Biochemist: This site mixes exposed hydrocarbon with charged side chains and loop backbone that needs hydrogen-bond partners. How does an antibody Fv satisfy all three?

The target is PTS ascorbate transporter subunit IIB from an Actinomycetes bacterium: MRIYCVCGAGIGTSVILARNAQKVLSELGIAADVTAVAMANLGQLPAAQLILATKDVAEDLILTNSEIVVLKSALDLPELKNALTAALS

The starting Fv is: VH: EVKLVESGGGLVKPGGSLKLSCAASGFSFSINHMSWIRQTPEKRLEWVATILAFSGKTYYPDSVKGRFTISKDNARNTLYLQMSSLRSGDTALYYCTRDLDYDTEERVWGQGTTVTVSS VL: DVLMTQTPLSLPVSLGDQASISCRSSQSLLTKIGVNVLEWYLQKPGQSPKLLIYKASNRLSGVPDRFSGSGSGTDFTLKISRVEAEDLGVYYCFQDLDNRPTFGSGTKLEIK

Predicted structure:
């Protein structure tokens, strides 16, 4: 399963989100390939099953053939855990 | 090998009902978006229904909305299309599709099952 | 919904000719991530449709390089540089904007 993380604040914030997502997925026992991606590079990459995106970029991600999980904050681990549990259970 | 096999087509009178099935194998069914697409006798391709893998959200064109219901049974690796209030314009070859192969970018199609709506 | 207008509806050719098929959409298929969500399919007699081109210009693996897709926004073209007998059939353009896909009406590529 392929998952991309995309944030409007740039690639550094996306890397933090990807790291936190991997931690949460490990706690849930779910195997996935989680990658931080800059918005500008998404069009060159293979499609992902899920995209974890902050709200500021989520509206621009229409038509990626992915389901989009919208987050208020890249840093909120409880929000992330709740969102991933809801999407993958 | 990815395989999609449709069944349940047949002859039905206007106003009638029919349930199509699509048996899937060779891929992870539960994580894939699935659709029904039909081909009319005039060879037009028309999308009919989509179900998303995770949310289970469904989409329909106005021409079938309220009459058709797509559903997924992940335990049985089977996609369904429940059709009701059938009209002559619903006569077509109905394809089941896996909407995207996440490695190859290819939509995968079955062979189709024929629905004929005739008095 | 997005209307897809294909021209011509019938394209008679001799083998070895260049062929060109146009597809026009009623709204832009260019997304903010720089992708045109436009595909080209070939349906040969007795077969299901087969993908040739995705994202307007990317050939699917195994598709000959005599096929090329171009265009952006609302105006797209499929070209076949030298038509072979295996290329005959009906070509469809396709879009999947907002999970409400539509097809063009088709272009029949046939021998003169």
């Amino acid at each position: 399963m392929r998952i991309y993380c995309v944030c409007g604040a740039g690639i550094g914030t996306s890397v933090i989100l990807a790291r936190n997502a991997q931690k949460v997925l490990s706690e849930l026992g779910i195997a996935a390939d989680v990658t931080a991606v800059a918005m500008a590079n998404l069009g060159q990459l293979p499609a992902a099953q899920l995209i974890l995106a902050t709200k500021d970029v989520a509206e621009d991600l229409i038509l990626t053939n992915s389901e989009i999980v919208v987050l208020k904050s890249a840093l909120d681990l409880p929000e992330l855990k709740n969102a991933l549990t809801a999407a993958l259970s | 090998e990815v395989k999609l096999v449709e069944s349940g087509g047949g002859l039905v009178k206007p106003g009638g009902s029919l349930k199509l099935s699509c048996a899937a194998s060779g891929f992870s069914f539960s994580i894939n978006h699935m659709s029904w697409i039909r081909q009319t006798p005039e060879k037009r391709l028309e999308w009919v229904a989509t179900i998303l893998a995770f949310s289970g959200k469904t989409y329909y064109p106005d021409s079938v909305k309220g009459r058709f219901t797509i559903s997924k049974d992940n335990a049985r690796n089977t996609l369904y299309l429940q059709m009701s209030s059938l009209r002559s314009g619903d006569t077509a070859l109905y394809y089941c599709t896996r909407d995207l192969d996440y490695d190859t970018e290819e939509r995968v199609w079955g062979q189709g099952t024929t629905v004929t709506v005739s008095s | 919904d997005v209307l897809m207008t294909q021209t011509p509806l019938s394209l008679p050719v001799s083998l070895g000719d260049q062929a060109s098929i146009s597809c026009r959409s009623s709204q832009s298929l260019l997304t903010k991530i720089g992708v045109n969500v436009l595909e080209w399919y070939l349906q040969k007699p007795g077969q299901s449709p087969k993908l040739l081109i995705y994202k307007a210009s990317n050939r699917l693996s195994g598709v000959p390089d005599r096929f090329s897709g171009s265009g952006s926004g609302t105006d797209f073209t499929l070209k076949i540089s030298r038509v072979e007998a295996e290329d005959l059939g009906v070509y469809y353009c396709f879009q999947d904007l907002d999970n409400r896909p539509t097809f063009g009406s088709g272009t029949k590529l046939e021998i003169k």

Structural biologist: All structures and binding effects here are predicted, not measured. Numbering is sequential along each chain; H: and L: mark the antibody's heavy and light chains, and unprefixed residues are the target's. Each candidate is compared with the reference, the best design so far.

Biochemist: What does H:F54V/L:D98E do?

Structural biologist: It gives a predicted loss. In CDR-H2, H:Phe54 lies against Gln49, Leu50, Glu67 and Leu88. Valine keeps the backbone hydrogen bond to Glu67 and meets Ala87, but gives up Gln49 and Leu50, perhaps because it is too short. Position L:98 in CDR-L3 stays peripheral.

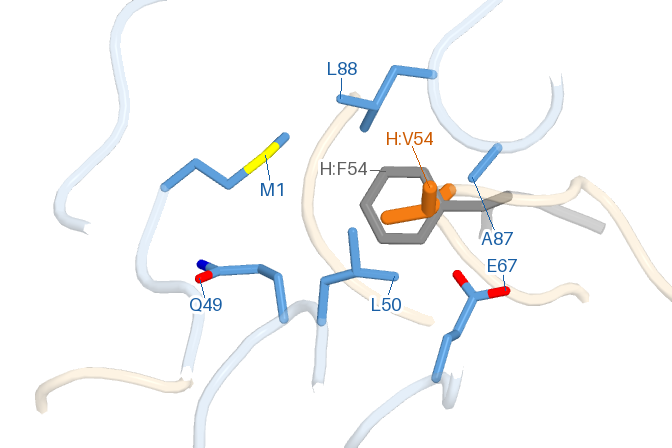
H:F54V near Leu50, Glu67 and Leu88, with the old side chain gray, the new one orange and target residues blue. The close-ups each come from a single predicted structure, whose polar contacts are dashed; the description keeps to bonds found in a majority of the models.

Biochemist: And H:F54Y/L:K32W?

Structural biologist: The calculation strongly disfavors it. No reliable pose emerges, so the cause is uncertain. Tryptophan cannot reproduce the salt bridge from L:Lys32 in CDR-L1 to Asp60, and tyrosine may bring a hydroxyl into greasy surroundings.

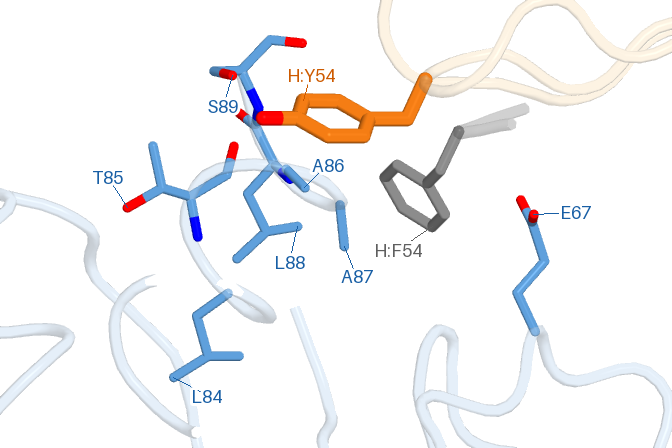
H:F54Y laid onto the reference pose, near Glu67, Ala87 and Leu88.

Biochemist: What about H:F54L/L:D96H?

Structural biologist: That is a predicted gain and becomes the reference. Leucine drops Gln49 but retains Leu50, Leu88 and Glu67, including the backbone bond. In CDR-L3, L:His96 grazes Asn65, where aspartate had no stable partner. Preserved hydrophobic contact and the removal of a negative charge could both contribute.

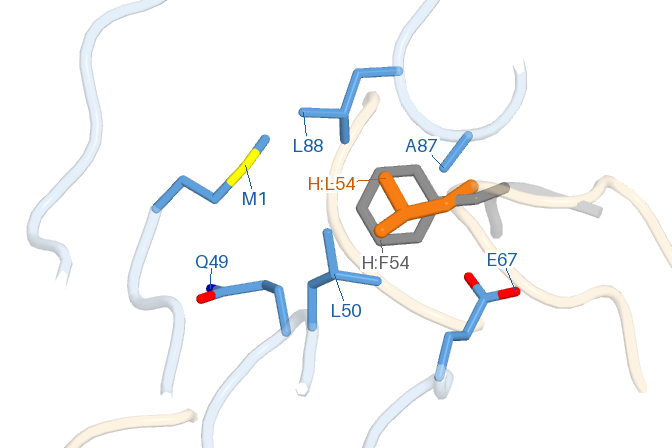
H:F54L near Leu50, Glu67 and Leu88.

Biochemist: How does H:E105G/L:I33P fare?

Structural biologist: It is expected to hurt. L:Ile33 in CDR-L1 covers Met39 and Leu42, while proline reaches only Leu42. Glycine in CDR-H3 removes the glancing contacts of H:Glu105 with Leu45, Pro46 and Ala47. H:Ala53 gains a backbone bond to Glu67, but that apparently does not compensate.

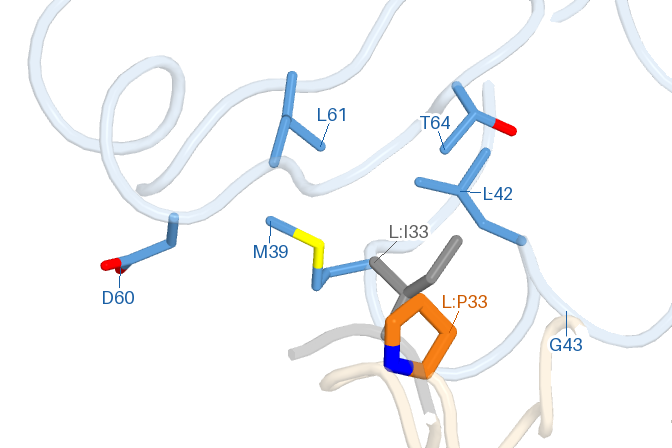
L:I33P near Met39 and Leu42.

Biochemist: What happens with L:L97Y/L:N99Q?

Structural biologist: The pair is predicted to be advantageous and is carried forward. Neither old CDR-L3 residue held the target steadily. Now L:Tyr97 rests against Ile62, and L:Gln99 meets Thr64 and hydrogen-bonds to its backbone. Longer side chains plausibly span the gap to this loop, though I cannot divide the credit.

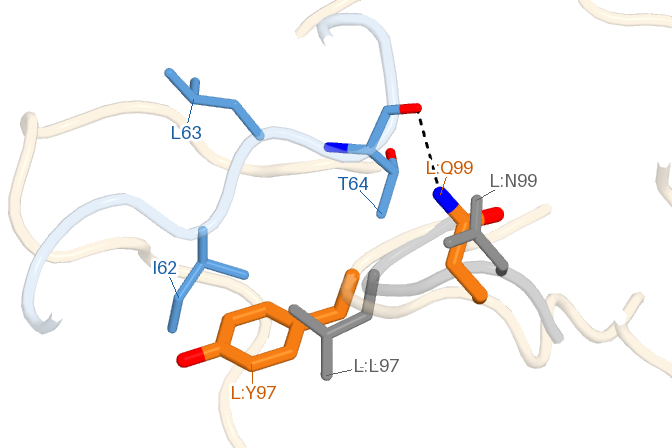
L:L97Y/L:N99Q beside Ile62, Leu63 and Thr64.

Biochemist: And H:L100H/L:V37M?

Structural biologist: The calculation favors it, making it the new reference. In CDR-H3, H:Leu100 simply leaned on Asn65; histidine adds a hydrogen bond to it and also contacts Ala47. A polar ring seems a better partner for that amide. In CDR-L1, L:Met37 brushes Ile62, Leu63 and Thr64, where valine made no lasting contact, and L:Thr31 settles against Ile62. Either mutation may contribute.

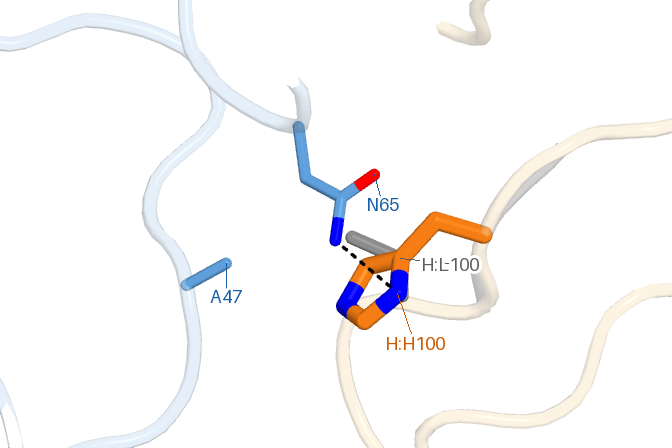
H:L100H beside Ala47 and Asn65.

Biochemist: What comes of H:H100P/H:Y102W?

Structural biologist: A large predicted loss. Proline gives up Ala47 and the hydrogen bond to Asn65. H:Tyr102 lay along Ala47, Ala48 and Gln49, bonding through its backbone to Arg2 and through its side chain to the Asn65 backbone. Tryptophan keeps the packing but neither bond. The salt bridge from H:Asp103 to Arg2 also disappears, suggesting a wider disturbance of CDR-H3.

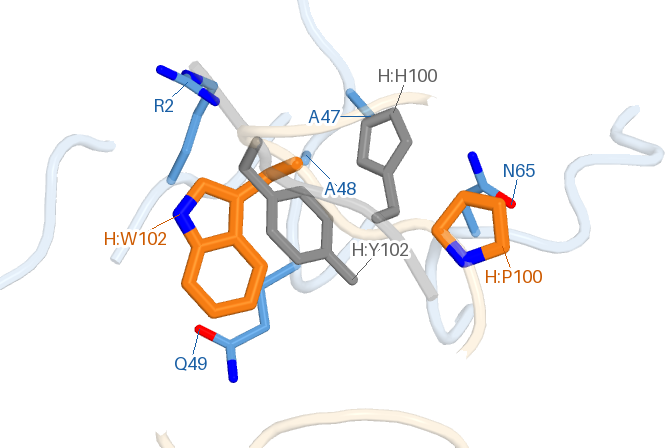
H:H100P/H:Y102W near Arg2, Ala47, Gln49 and Asn65.

Biochemist: How about H:L54W/L:Y97Q?

Structural biologist: It is predicted to be very damaging. Tryptophan adds Met1, Gln49 and Ala87 to leucine's contacts, but L:Gln97 only skims Ile62. Backbone partners are lost too: Gly43 and Leu45 for L:Lys55 in CDR-L2, and Thr64 for L:Gln99. The bulky indole may shift the Fv, or the missing tyrosine may loosen the light chain's hold.

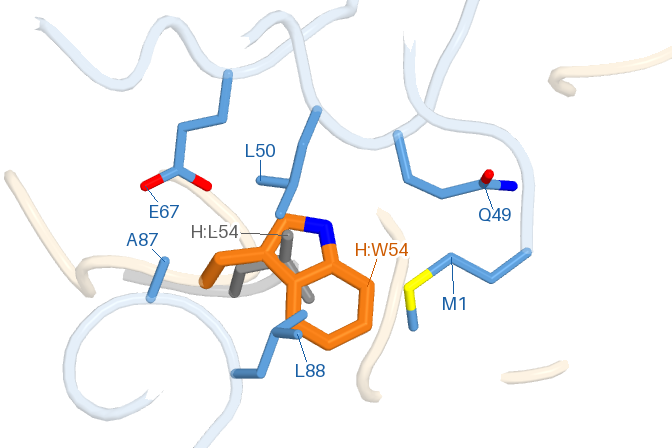
H:L54W near Met1, Gln49, Leu50 and Leu88.

Biochemist: What does H:S55Q/H:Y102L give?

Structural biologist: A predicted loss. In CDR-H2, H:Ser55 bonds to Glu67 through both backbone and hydroxyl; glutamine keeps the backbone bond and touches Ala87. H:Leu102 still covers Ala47, Ala48 and Gln49, but lacks the bonds to Arg2 and Asn65, and L:Lys55 lets go of Gly43. Packing seems a poor substitute for these polar links.

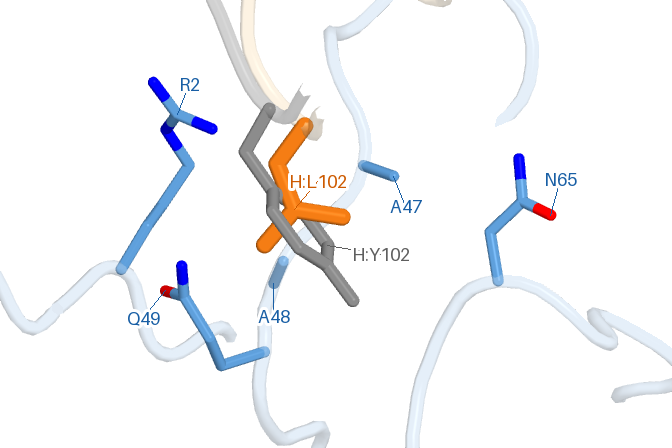
H:Y102L near Arg2, Ala47, Gln49 and Asn65.

Biochemist: And H:L54F/L:D98N?

Structural biologist: It is predicted to be tolerated, with no clear change, so the reference stands. Phenylalanine retains leucine's partners and adds Met1, Gln49 and Ala87. L:Asn98 grazes Thr64 as aspartate did. This hints that the earlier gain with H:F54L owed something to L:D96H, although neither is isolated.

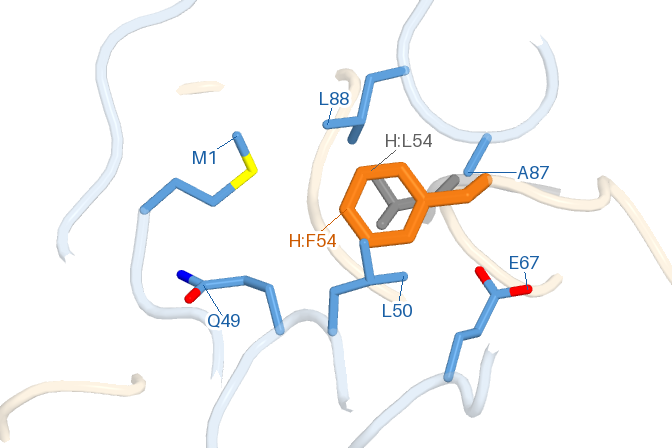
H:L54F near Met1, Leu50, Ala87 and Leu88.

Biochemist: What about H:L54I/H:Y102D?

Structural biologist: The calculation disfavors it. Isoleucine keeps Glu67 and Leu88 but, like valine, misses Leu50, so branching close to the backbone may fit poorly. H:Asp102 retains the backbone bond to Arg2 and hydrogen-bonds to Gln49, yet gives up the ring's packing. Both H:102 and H:100 lose their bonds to Asn65.

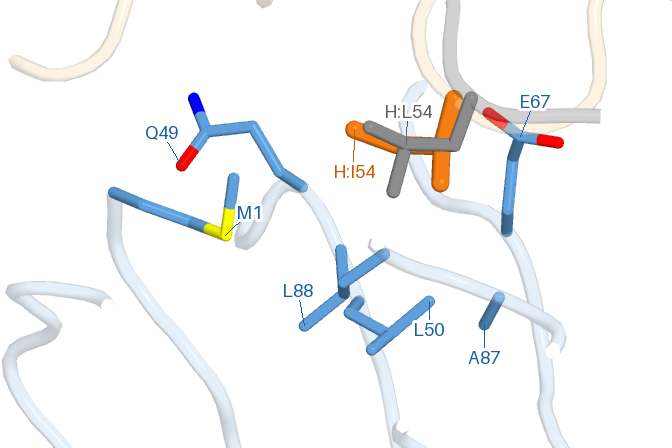
H:L54I near Leu50, Glu67 and Leu88.

Biochemist: How does H:Y102R/L:I33P do?

Structural biologist: It is expected to hurt. Arginine keeps the backbone bond to Arg2 but sets a positive charge beside it, which is probably repulsive. Tyrosine's other contacts vanish, as does the bond from H:His100 to Asn65. Here L:Pro33 preserves isoleucine's contacts with Met39, Leu42 and Leu63, so the visible disruption centers on CDR-H3.

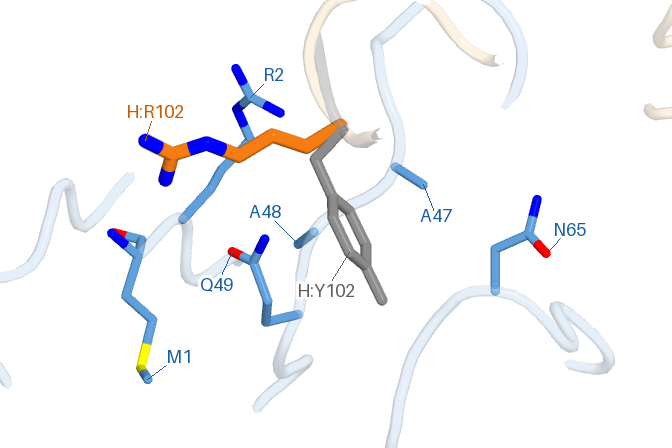
H:Y102R near Arg2, Gln49 and Asn65.

Biochemist: And H:Y102D/L:K55N?

Structural biologist: That brings a large predicted loss. H:Asp102 forms a salt bridge with Arg2 and a hydrogen bond to Gln49, but again forfeits tyrosine's packing and its link to Asn65. L:Asn55 loses lysine's bonds to the Gly43 and Leu45 backbone, probably for lack of reach. The new charge pair does not appear to repay those losses.

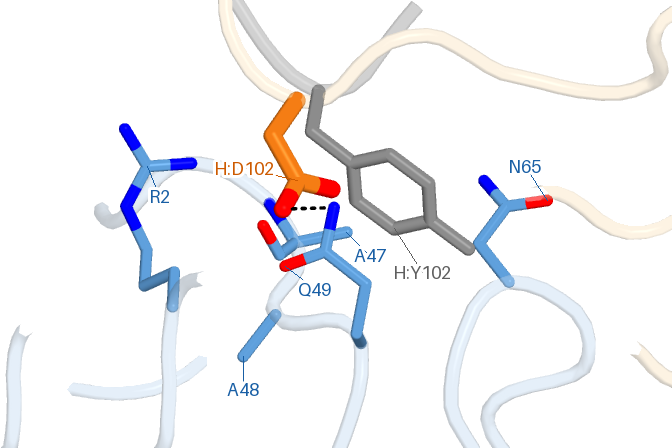
H:Y102D near Arg2, Gln49 and Asn65.

Biochemist: What happens with H:L54R/L:I33F?

Structural biologist: It is expected to hurt badly, and the complex cannot be placed with confidence. Arginine would bring charge to Leu50 and Leu88, while phenylalanine might crowd Met39, Leu42 and Leu63. Without a dependable pose, both explanations are conjecture.

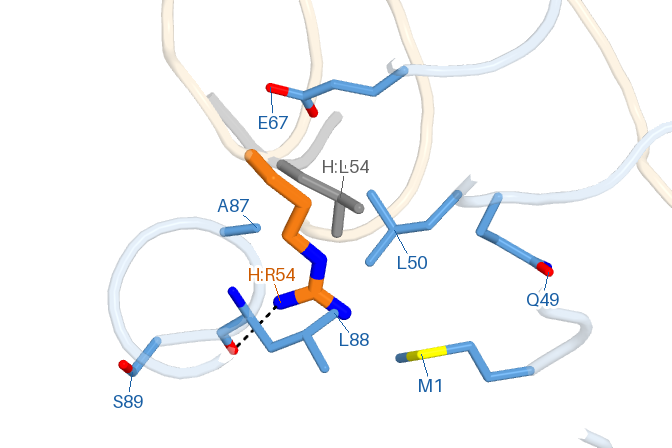
H:L54R near Leu50, Glu67 and Leu88.

Biochemist: What about H:D103R/L:K55E?

Structural biologist: The calculation strongly disfavors these charge reversals. H:Arg103 loses the salt bridge to Arg2 and bonds to the Gly43 backbone instead. L:Glu55 has no stable partner, which makes chemical sense: lysine can donate hydrogen bonds to the carbonyls of Gly43 and Leu45, whereas a carboxylate cannot.

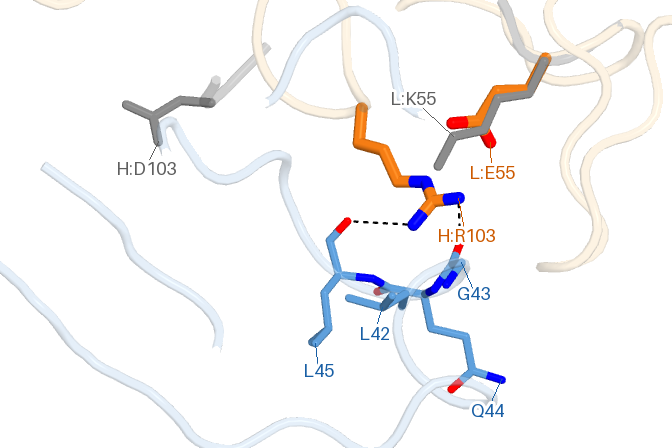
H:D103R/L:K55E near Gly43 and Leu45, with the reference laid onto the new pose.

Biochemist: And L:H96Q/L:D98T?

Structural biologist: It is predicted to be about neutral, and the reference stays. L:His96 by now bonds to Thr64 through both backbone and side chain. Glutamine keeps the backbone bond and switches its side chain to Asn65, while L:Gln99 loses its bond to Thr64. L:Thr98 remains at the fringe. The loop seems to accept alternative polar arrangements.

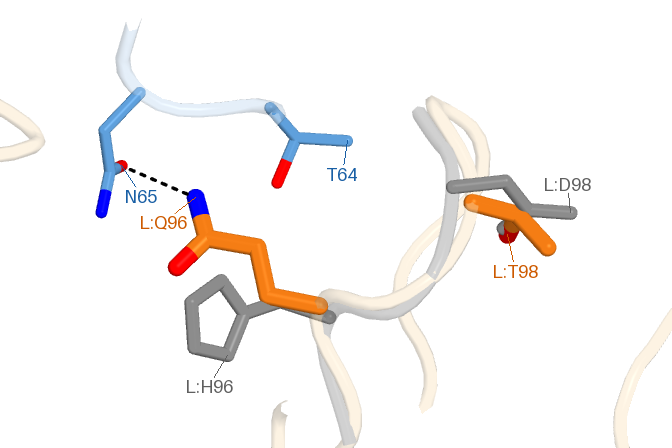
L:H96Q/L:D98T beside Thr64 and Asn65.

Biochemist: Which design comes out best overall?

Structural biologist: The one carrying H:F54L/H:L100H/L:V37M/L:D96H/L:L97Y/L:N99Q. It shows a large predicted gain over the start, with a confidently modelled interface.

Its sequence is: VH: EVKLVESGGGLVKPGGSLKLSCAASGFSFSINHMSWIRQTPEKRLEWVATILALSGKTYYPDSVKGRFTISKDNARNTLYLQMSSLRSGDTALYYCTRDHDYDTEERVWGQGTTVTVSS VL: DVLMTQTPLSLPVSLGDQASISCRSSQSLLTKIGVNMLEWYLQKPGQSPKLLIYKASNRLSGVPDRFSGSGSGTDFTLKISRVEAEDLGVYYCFQHYDQRPTFGSGTKLEIK

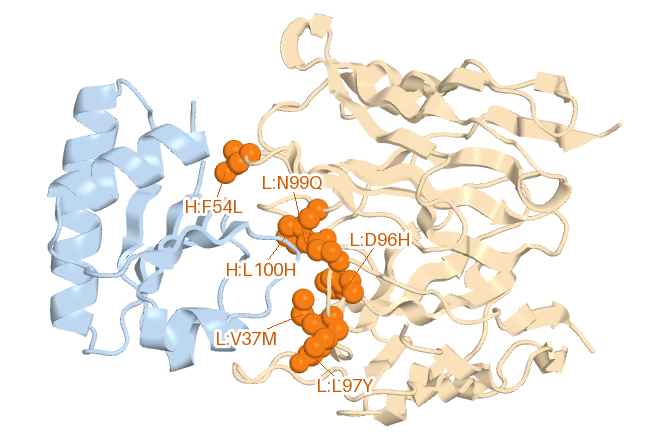
The final complex, with the target pale blue, the binder pale orange and side chains that differ from the start as orange spheres.

Biochemist: So what does this target want from a binder?

Structural biologist: With the caveat that mutations come in pairs, the predictions favor leucine or phenylalanine at H:54 against Leu50 and Leu88, with serine at H:55 bonding to Glu67. In CDR-H3 they favor histidine at H:100 for Asn65, tyrosine at H:102 to combine packing with hydrogen bonds, and aspartate at H:103 opposite Arg2.

On the light chain, they favor lysine at L:32 for Asp60 and at L:55 for backbone carbonyls, with isoleucine at L:33 over Met39 and Leu42. The loop from Ile62 to Asn65 suits histidine or glutamine at L:96, tyrosine at L:97 and glutamine at L:99, while L:98 looks permissive.

They disfavor candidates that replace H:Tyr102, remove either lysine, put positive charge near Arg2, or place valine, isoleucine, tyrosine, tryptophan or arginine at H:54. Extra contact is not expected to help when it costs established hydrogen bonds.